Interviewer: The target is a nuclear transport factor 2 family protein from Bacteroidota: MIKLKRSYINCFAVVMLIFLARCQPAADEPSYNAQNDQAAVQAILSVLDDNDASLDRKLEIWVDDLVHMAPGYPANTDKDALRRHLEEQKTYGYSDMRHEIIELDSYPDLVLMRGRVIGTFYPANQNAPVAFRTNNLFVFRRLEDNSLKIWKVIFNQSGK

The starting design is a 92-residue minibinder: MSDDPVVVALREFAAFGGMPEDIPRALELAKELAAETGREPPTEQRFYRLAQIVSAYIYNGVPPEEIDLEKLAKMSDEELEALAEEVMRKAE

Backbone model:
């Protein structure tokens, strides 16, 4: 048995070096990317901006274990609470608003989106509309099929 | 600290960003506080005007803590109307 042991050691060392180089994380492209996530987020925001969308449609874009933090309200932490909040808000009037994506960061399990709203509120009992703007932070959960739903949101009125 | 129900309700409203969609809830707080303290509640029209001015100040970049809510709550309806037109014009 003359050289077989040395031959295997040299081949093993080369193979081990190849495996070590190939064990680098993220060598493959992720199954998600920021461009696709931006398009998915924009579609969800368009539902929020659509005054003709049903309440059921507006609730479908959220996960069940949501956290909705509107200024001056306790956090809404389930769809029944959010439904009641949206129903109550609708009795006060309606807003004509547009969500803008300012910044979007994609991760394997979530998407972070810093946004802005430009809007006008039309009171049910008042003739004069009122302009507003908000800064928004959205957290979207990435589901197993790579679709996104709103998980958490917080917002506050900003200056123009 | 003022115990005027209107001032208390406007202060809370301003502290949480003065969102116009929250004006109805702020009005209900003012009514509740007035009832609890034996005071006359504000009219809906007057309170909405005050809250709209507060919301417009915040929209124009005035820090909530710098808004003189005591002075606003004491203005006449005529003074409030003139102020609302001025502040809301700047918000355009």
């Amino acid at each position: 048995m003359i050289k077989l042991k040395r031959s295997y050691i040299n081949c093993f060392a080369v193979v081990m070096l190849i495996f070590l180089a190939r064990c680098q994380p993220a060598a493959d492209e992720p199954s998600y990317n920021a461009q696709n996530d931006q398009a998915a987020v924009q579609a969800i925001l368009s539902v929020l901006d659509d005054n003709d969308a049903s309440l059921d449609r507006k609730l479908e874009i959220w996960v069940d274990d949501l956290v909705h933090m509107a200024p001056g309200y306790p956090a809404n932490t389930d769809k029944d609470a959010l439904r009641r909040h949206l129903e109550e808000q609708k009795t006060y009037g309606y807003s004509d608003m547009r969500h803008e994506i300012i910044e979007l960061d994609s991760y394997p399990d979530l998407v972070l989106m810093r946004g802005r709203v430009i809007g006008t509120f039309y009171p049910a009992n008042q003739n004069a509309p009122v302009a507003f703007r908000t800064n928004n932070l959205f957290v979207f959960r990435r589901l197993e099929d790579n679709s996104l739903k709103i998980w958490k949101v917080i917002f506050n009125q900003s200056g123009k | 600290m003022s115990d005027d129900p209107v001032v208390v309700a406007l202060r809370e409203f301003a502290a949480f960003g003065g969102m116009p969609e929250d004006i109805p809830r702020a009005l209900e707080l003012a009514k509740e506080l007035a009832a609890e303290t034996g005071r006359e509640p504000p009219t809906e029209q007057r309170f909405y005007r005050l809250a709209q001015i507060v919301s417009a100040y915040i929209y124009n970049g005035v820090p909530p803590e710098e808004i003189d809510l005591e002075k606003l709550a004491k203005m006449s309806d005529e003074e409030l109307e003139a102020l609302a037109e001025e502040v809301m014009r700047k918000a355009e």

How does it sit?

Designer: Binder M19 and P20, entering helix 2, cover a hydrophobic target patch including F121, V130 and F132. From helix 3, binder Y59 lies along target A131 to R133 and forms a backbone hydrogen bond with target K160. All structures and outcomes here come from computation, not measurement.

Interviewer: What does the binder substitution P20I do?

Designer: The design ranks lower. Proline rests against target F121, V130 and F132, while isoleucine leaves no reliably predicted placement. Proline's rigid ring may suit the start of this helix.

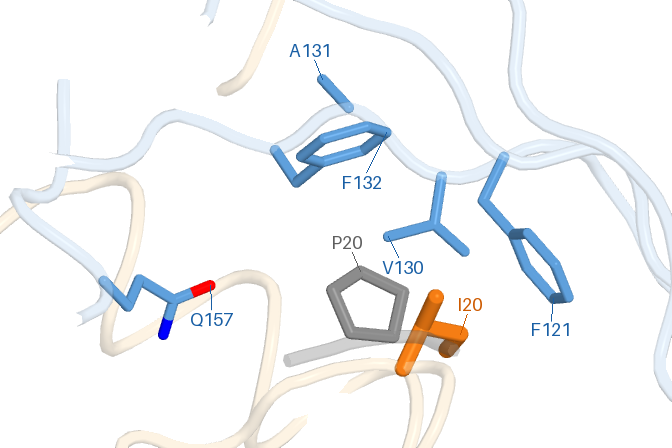
P20I near target F121, V130 and F132, with the old side chain gray, the new one orange and target residues blue. Each close-up shows one of several predicted models, with close polar atoms joined by dashes; the text counts only contacts that most of the models share.

Interviewer: And A91F, in helix 5?

Designer: Computed binding is essentially unchanged. Both residues only graze target K160, so the added ring apparently finds little to cover.

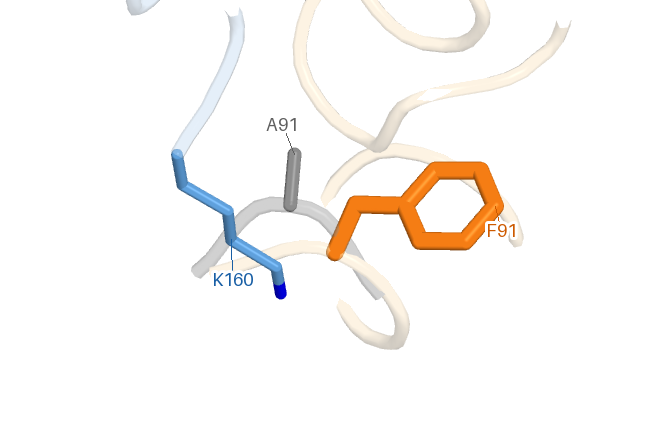
A91F beside target K160.

Interviewer: What about M19R, in the loop before helix 2?

Designer: It is a poorer predicted binder. Methionine nestles among target P71, F132, T134 and Q157; with arginine, the binding arrangement is uncertain. A charge probably fits badly in this largely nonpolar pocket.

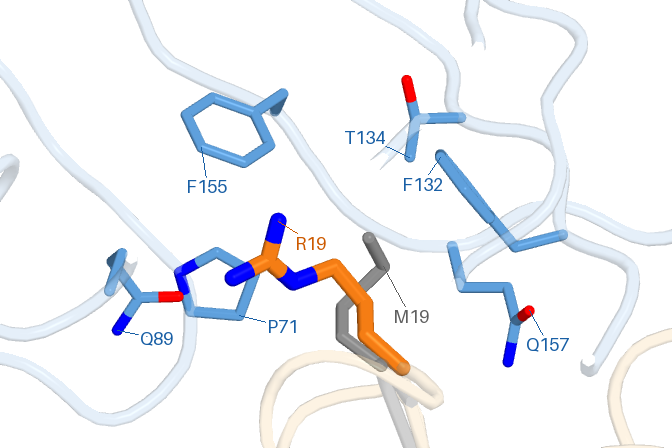
M19R among target P71, F132, T134 and Q157.

Interviewer: Suppose F16H and K74R come together?

Designer: That design ranks higher and becomes the running best. In helix 1, phenylalanine touches target P71 and G72, histidine only G72. Position 74, in helix 4, makes no lasting target contact either way. These contacts don't explain the gain, and neither substitution can be credited alone.

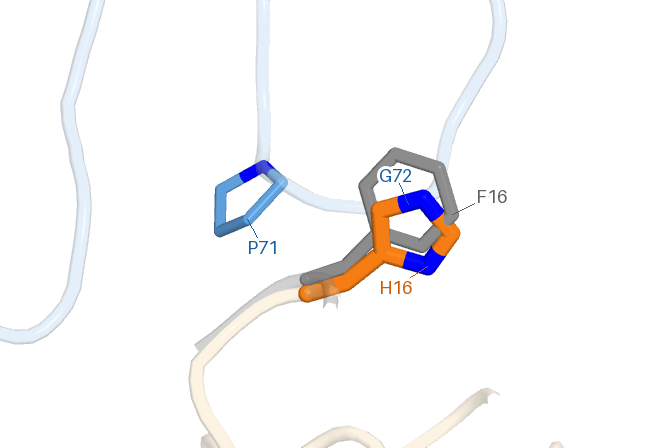
F16H beside target P71 and G72.

Interviewer: What does E21M do on that background?

Designer: Computed binding goes up sharply, making this the running best. Methionine keeps glutamate's contacts with target Q89 and F121 and adds F132. A flexible, nonpolar chain likely suits those aromatic rings better than a charge does. Binder D22 also gains contacts with target Y73 and Q89, though binder E44 loses its hydrogen bond to target N125.

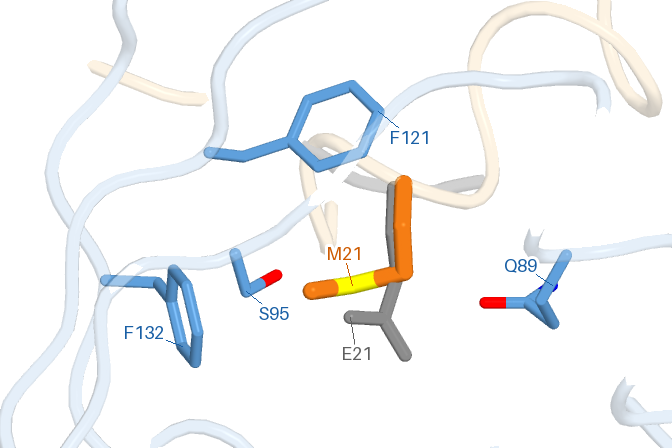
E21M near target Q89, F121 and F132.

Interviewer: How does A91Q fare?

Designer: It ranks about level with the running best. Glutamine, like alanine, just brushes target A131 and K160. Binder E44 regains its bond to target N125, without evident benefit.

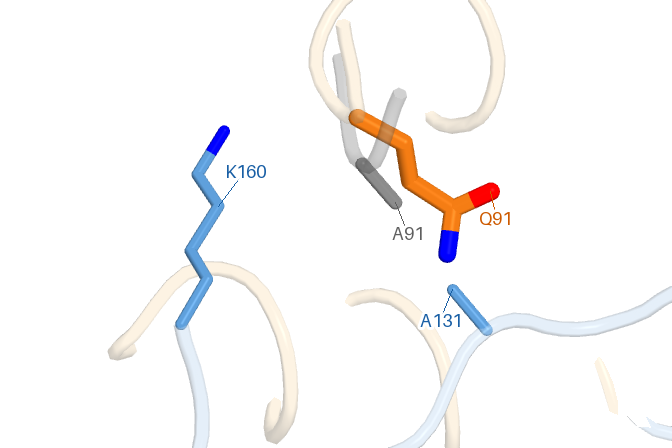
A91Q near target A131 and K160.

Interviewer: And D22N, in helix 2?

Designer: This is a better predicted binder, and it becomes the running best. Aspartate hydrogen-bonds to target Y73 and Q89; asparagine bonds instead to the backbone of target P71. Its amide can donate to a backbone carbonyl, as charged aspartate cannot, which may explain the gain. Binder M19 also picks up target P71, binder R25 reaches target Y92, and the E44 bond returns.

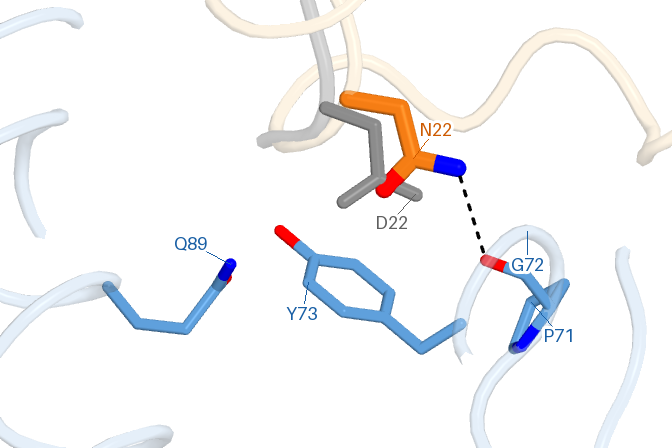
D22N among target P71, Y73 and Q89.

Interviewer: What happens with A91M?

Designer: The ranking hardly moves. Methionine settles against target A131, which alanine only skims, while binder Y59 loses target G159. Position 91 seems too peripheral to matter much.

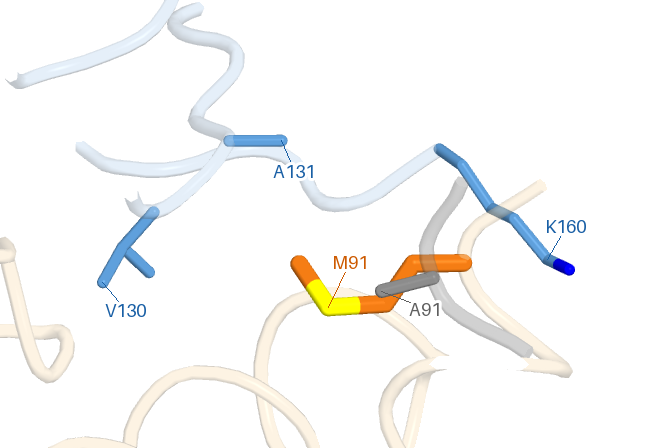
A91M near target A131 and K160.

Interviewer: And R49K, in helix 3?

Designer: Computed binding stays about the same. The positive charge is conserved, and neither side chain consistently reaches the target.

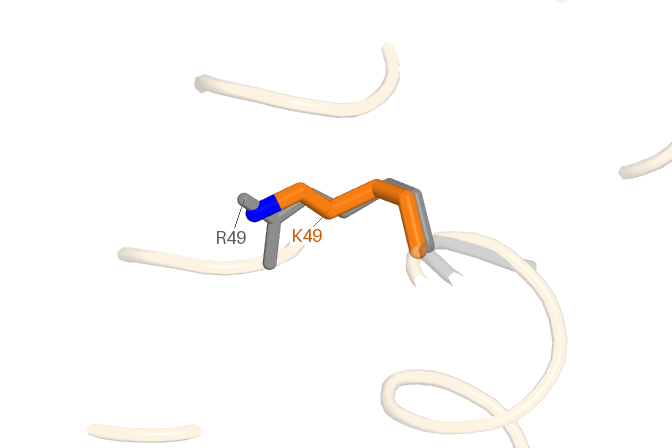
R49K, with no target residue close enough to draw.

Interviewer: What about Y59Q?

Designer: The design ranks far lower. Tyrosine spans target A131, F132, R133, G159 and K160, and hydrogen-bonds to R133. Glutamine keeps the backbone bond with K160 and bonds to Q157 and the A131 backbone, but apparently cannot replace the ring's broad surface. Binder M19 also loses target F132, and binder N60 its bond to target K160.

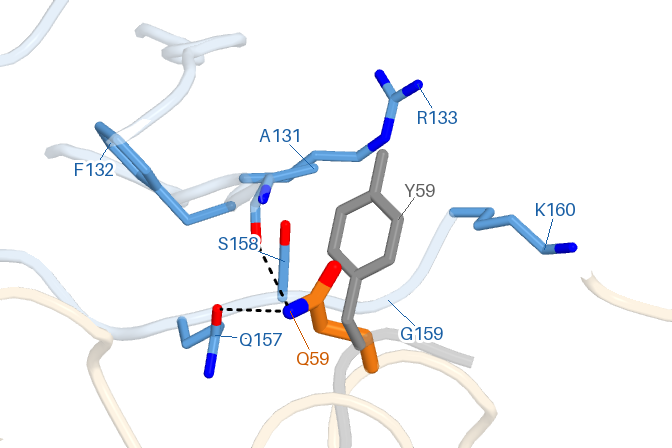
Y59Q near target A131, R133, Q157 and K160.

Interviewer: Does the charge reversal K90E change anything?

Designer: Predicted binding holds roughly steady. This helix 5 residue bonds to target K160 through its own backbone, which either side chain permits.

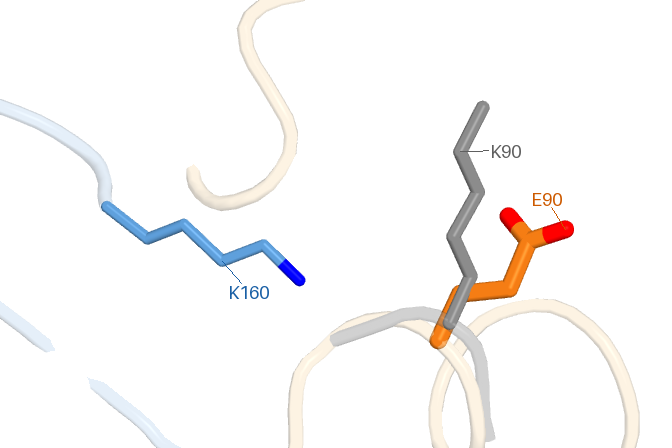
K90E beside target K160.

Interviewer: How about P20L?

Designer: Computed binding goes down steeply. Leucine keeps target F121 and V130 but misses F132. Binder M19 loses F132 too, and binder M21 leaves F121 and F132 for target Y73 and F155. Replacing proline seems to unsettle the whole hydrophobic cluster.

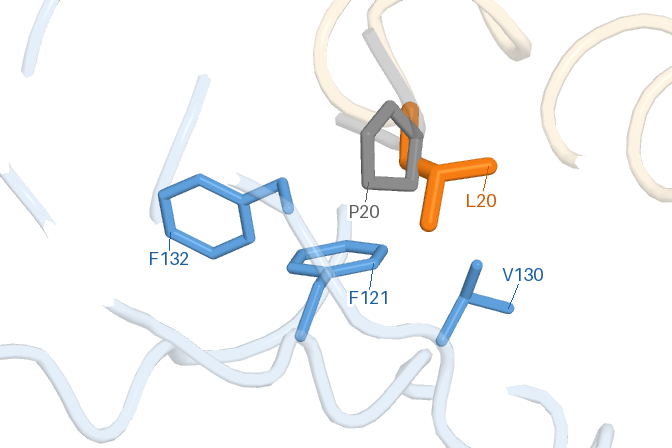
P20L against target F121, V130 and F132.

Interviewer: And M21A together with R25L, both in helix 2?

Designer: The pair makes a poorer predicted binder. Alanine retains target F121 but falls short of Q89 and F132. Leucine keeps target Y73 but gives up arginine's contact with Y92 and its bond to the G72 backbone. Either loss could be responsible.

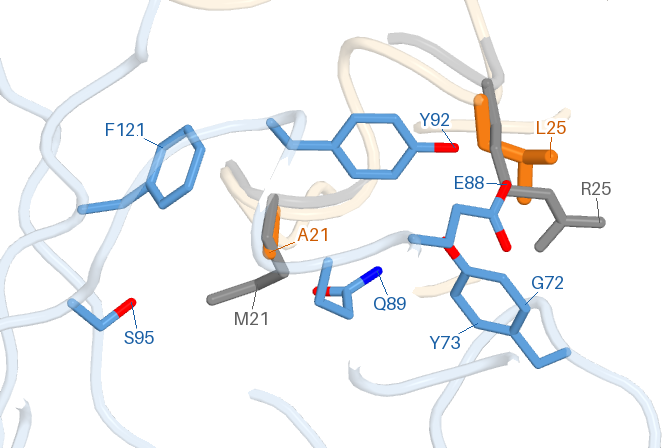
M21A and R25L near target G72, Y73, Q89, Y92 and F121.

Interviewer: What does M88L do, in helix 5?

Designer: The design ranks much as before. Methionine lightly touches target A128, P129 and V130, and leucine just A128 and V130, so little seems to be at stake.

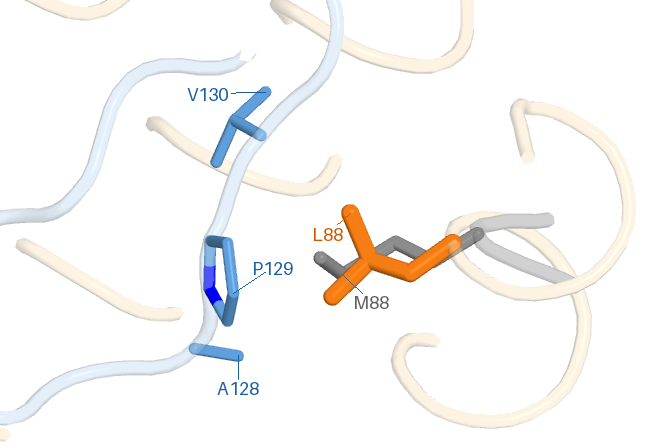
M88L near target A128, P129 and V130.

Interviewer: And R25N combined with Q52E?

Designer: Computed binding goes down a long way. Asparagine hydrogen-bonds to target Y73 and Y92 but loses the G72 backbone bond. In helix 3, glutamate stays against target V130 while trading the A128 backbone bond for one to N127. Binder E44 and N60 lose their hydrogen bonds too. The lost bonds may matter, but the two substitutions' effects can't be separated.

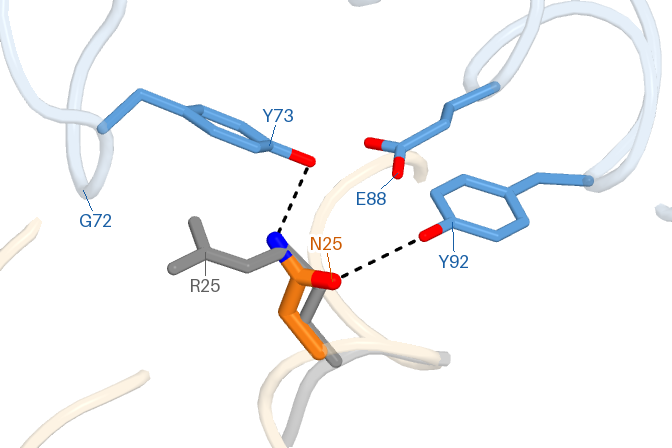
R25N near target G72, Y73 and Y92.

Interviewer: What about G17F, in the loop after helix 1?

Designer: It ranks lower. Phenylalanine keeps the backbone bond to target Q157 and adds contact with N156 and Q157, but binder Y59 loses target G159 and its bond to R133. The added bulk may disturb how Y59 sits.

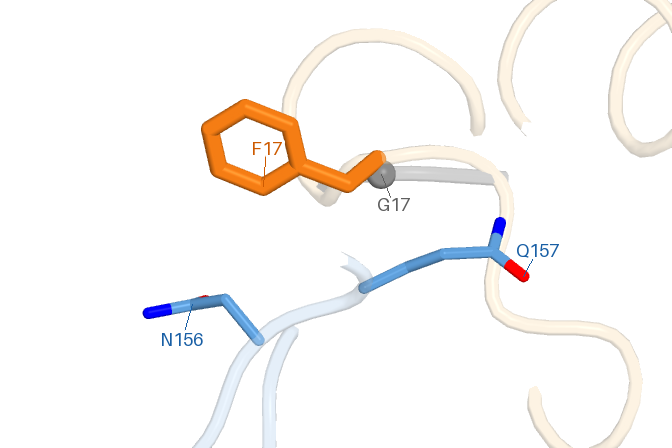
G17F beside target N156 and Q157.

Interviewer: How does P20I fare on the running best?

Designer: It is a far poorer predicted binder. Isoleucine touches the same target residues as proline, yet binder M19 loses target F132, and binder M21 moves from F121 and F132 to P71 and F155. As with leucine, this suggests proline positions its neighbours.

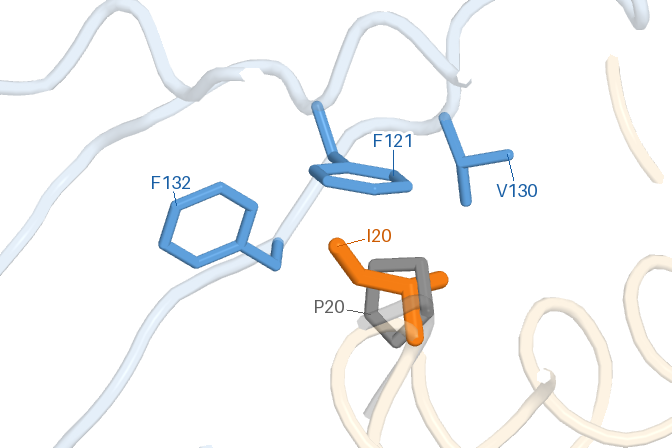
P20I against target F121, V130 and F132.

Interviewer: And Y59K?

Designer: That design ranks much lower. Lysine keeps the backbone bond with target K160, bonds to the A131 backbone and touches Q157, but gives up F132, R133 and G159. Since neutral glutamine fares similarly, the missing ring is a likelier cause than the charge.

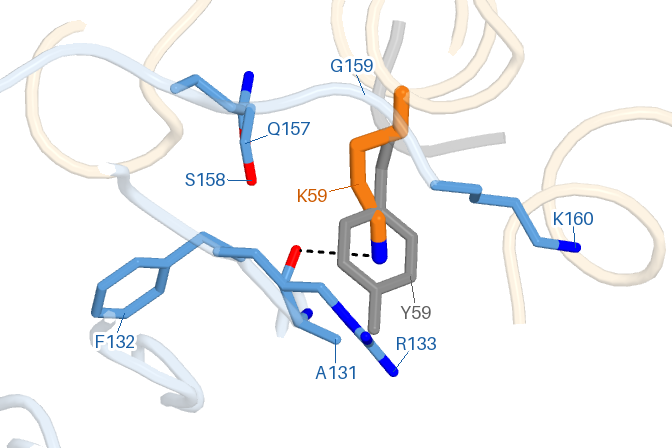
Y59K near target A131, R133, Q157 and K160.

Interviewer: Which design is best overall?

Designer: The one carrying F16H, K74R, E21M and D22N, which ranks far above the start and has a confidently predicted interface: MSDDPVVVALREFAAHGGMPMNIPRALELAKELAAETGREPPTEQRFYRLAQIVSAYIYNGVPPEEIDLEKLARMSDEELEALAEEVMRKAE

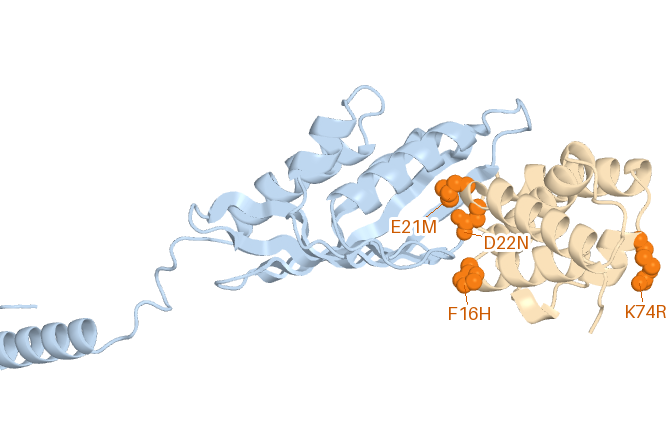
The final complex, with the target pale blue, the binder pale orange and side chains that differ from the start as orange spheres.

Interviewer: So what does this target want from a binder?

Designer: The predictions favor a hydrophobic cluster of binder M19, P20 and M21 around target F132, with proline at 20 and a long nonpolar chain at 21. They also favor tyrosine at 59, lying along target A131 to R133. Around that core, they prefer asparagine at 22, bonding to the target's backbone, and glycine at 17. Arginine at 25 and glutamine at 52 look worth keeping, as does the H16 and R74 pair, though the evidence for these comes only from combined substitutions.

They disfavor charge at 19 or 21, isoleucine or leucine at 20, a bulky ring at 17, and glutamine or lysine at 59. Binder positions 49, 88, 90 and 91 tolerate the substitutions tried but offer no clear predicted gain.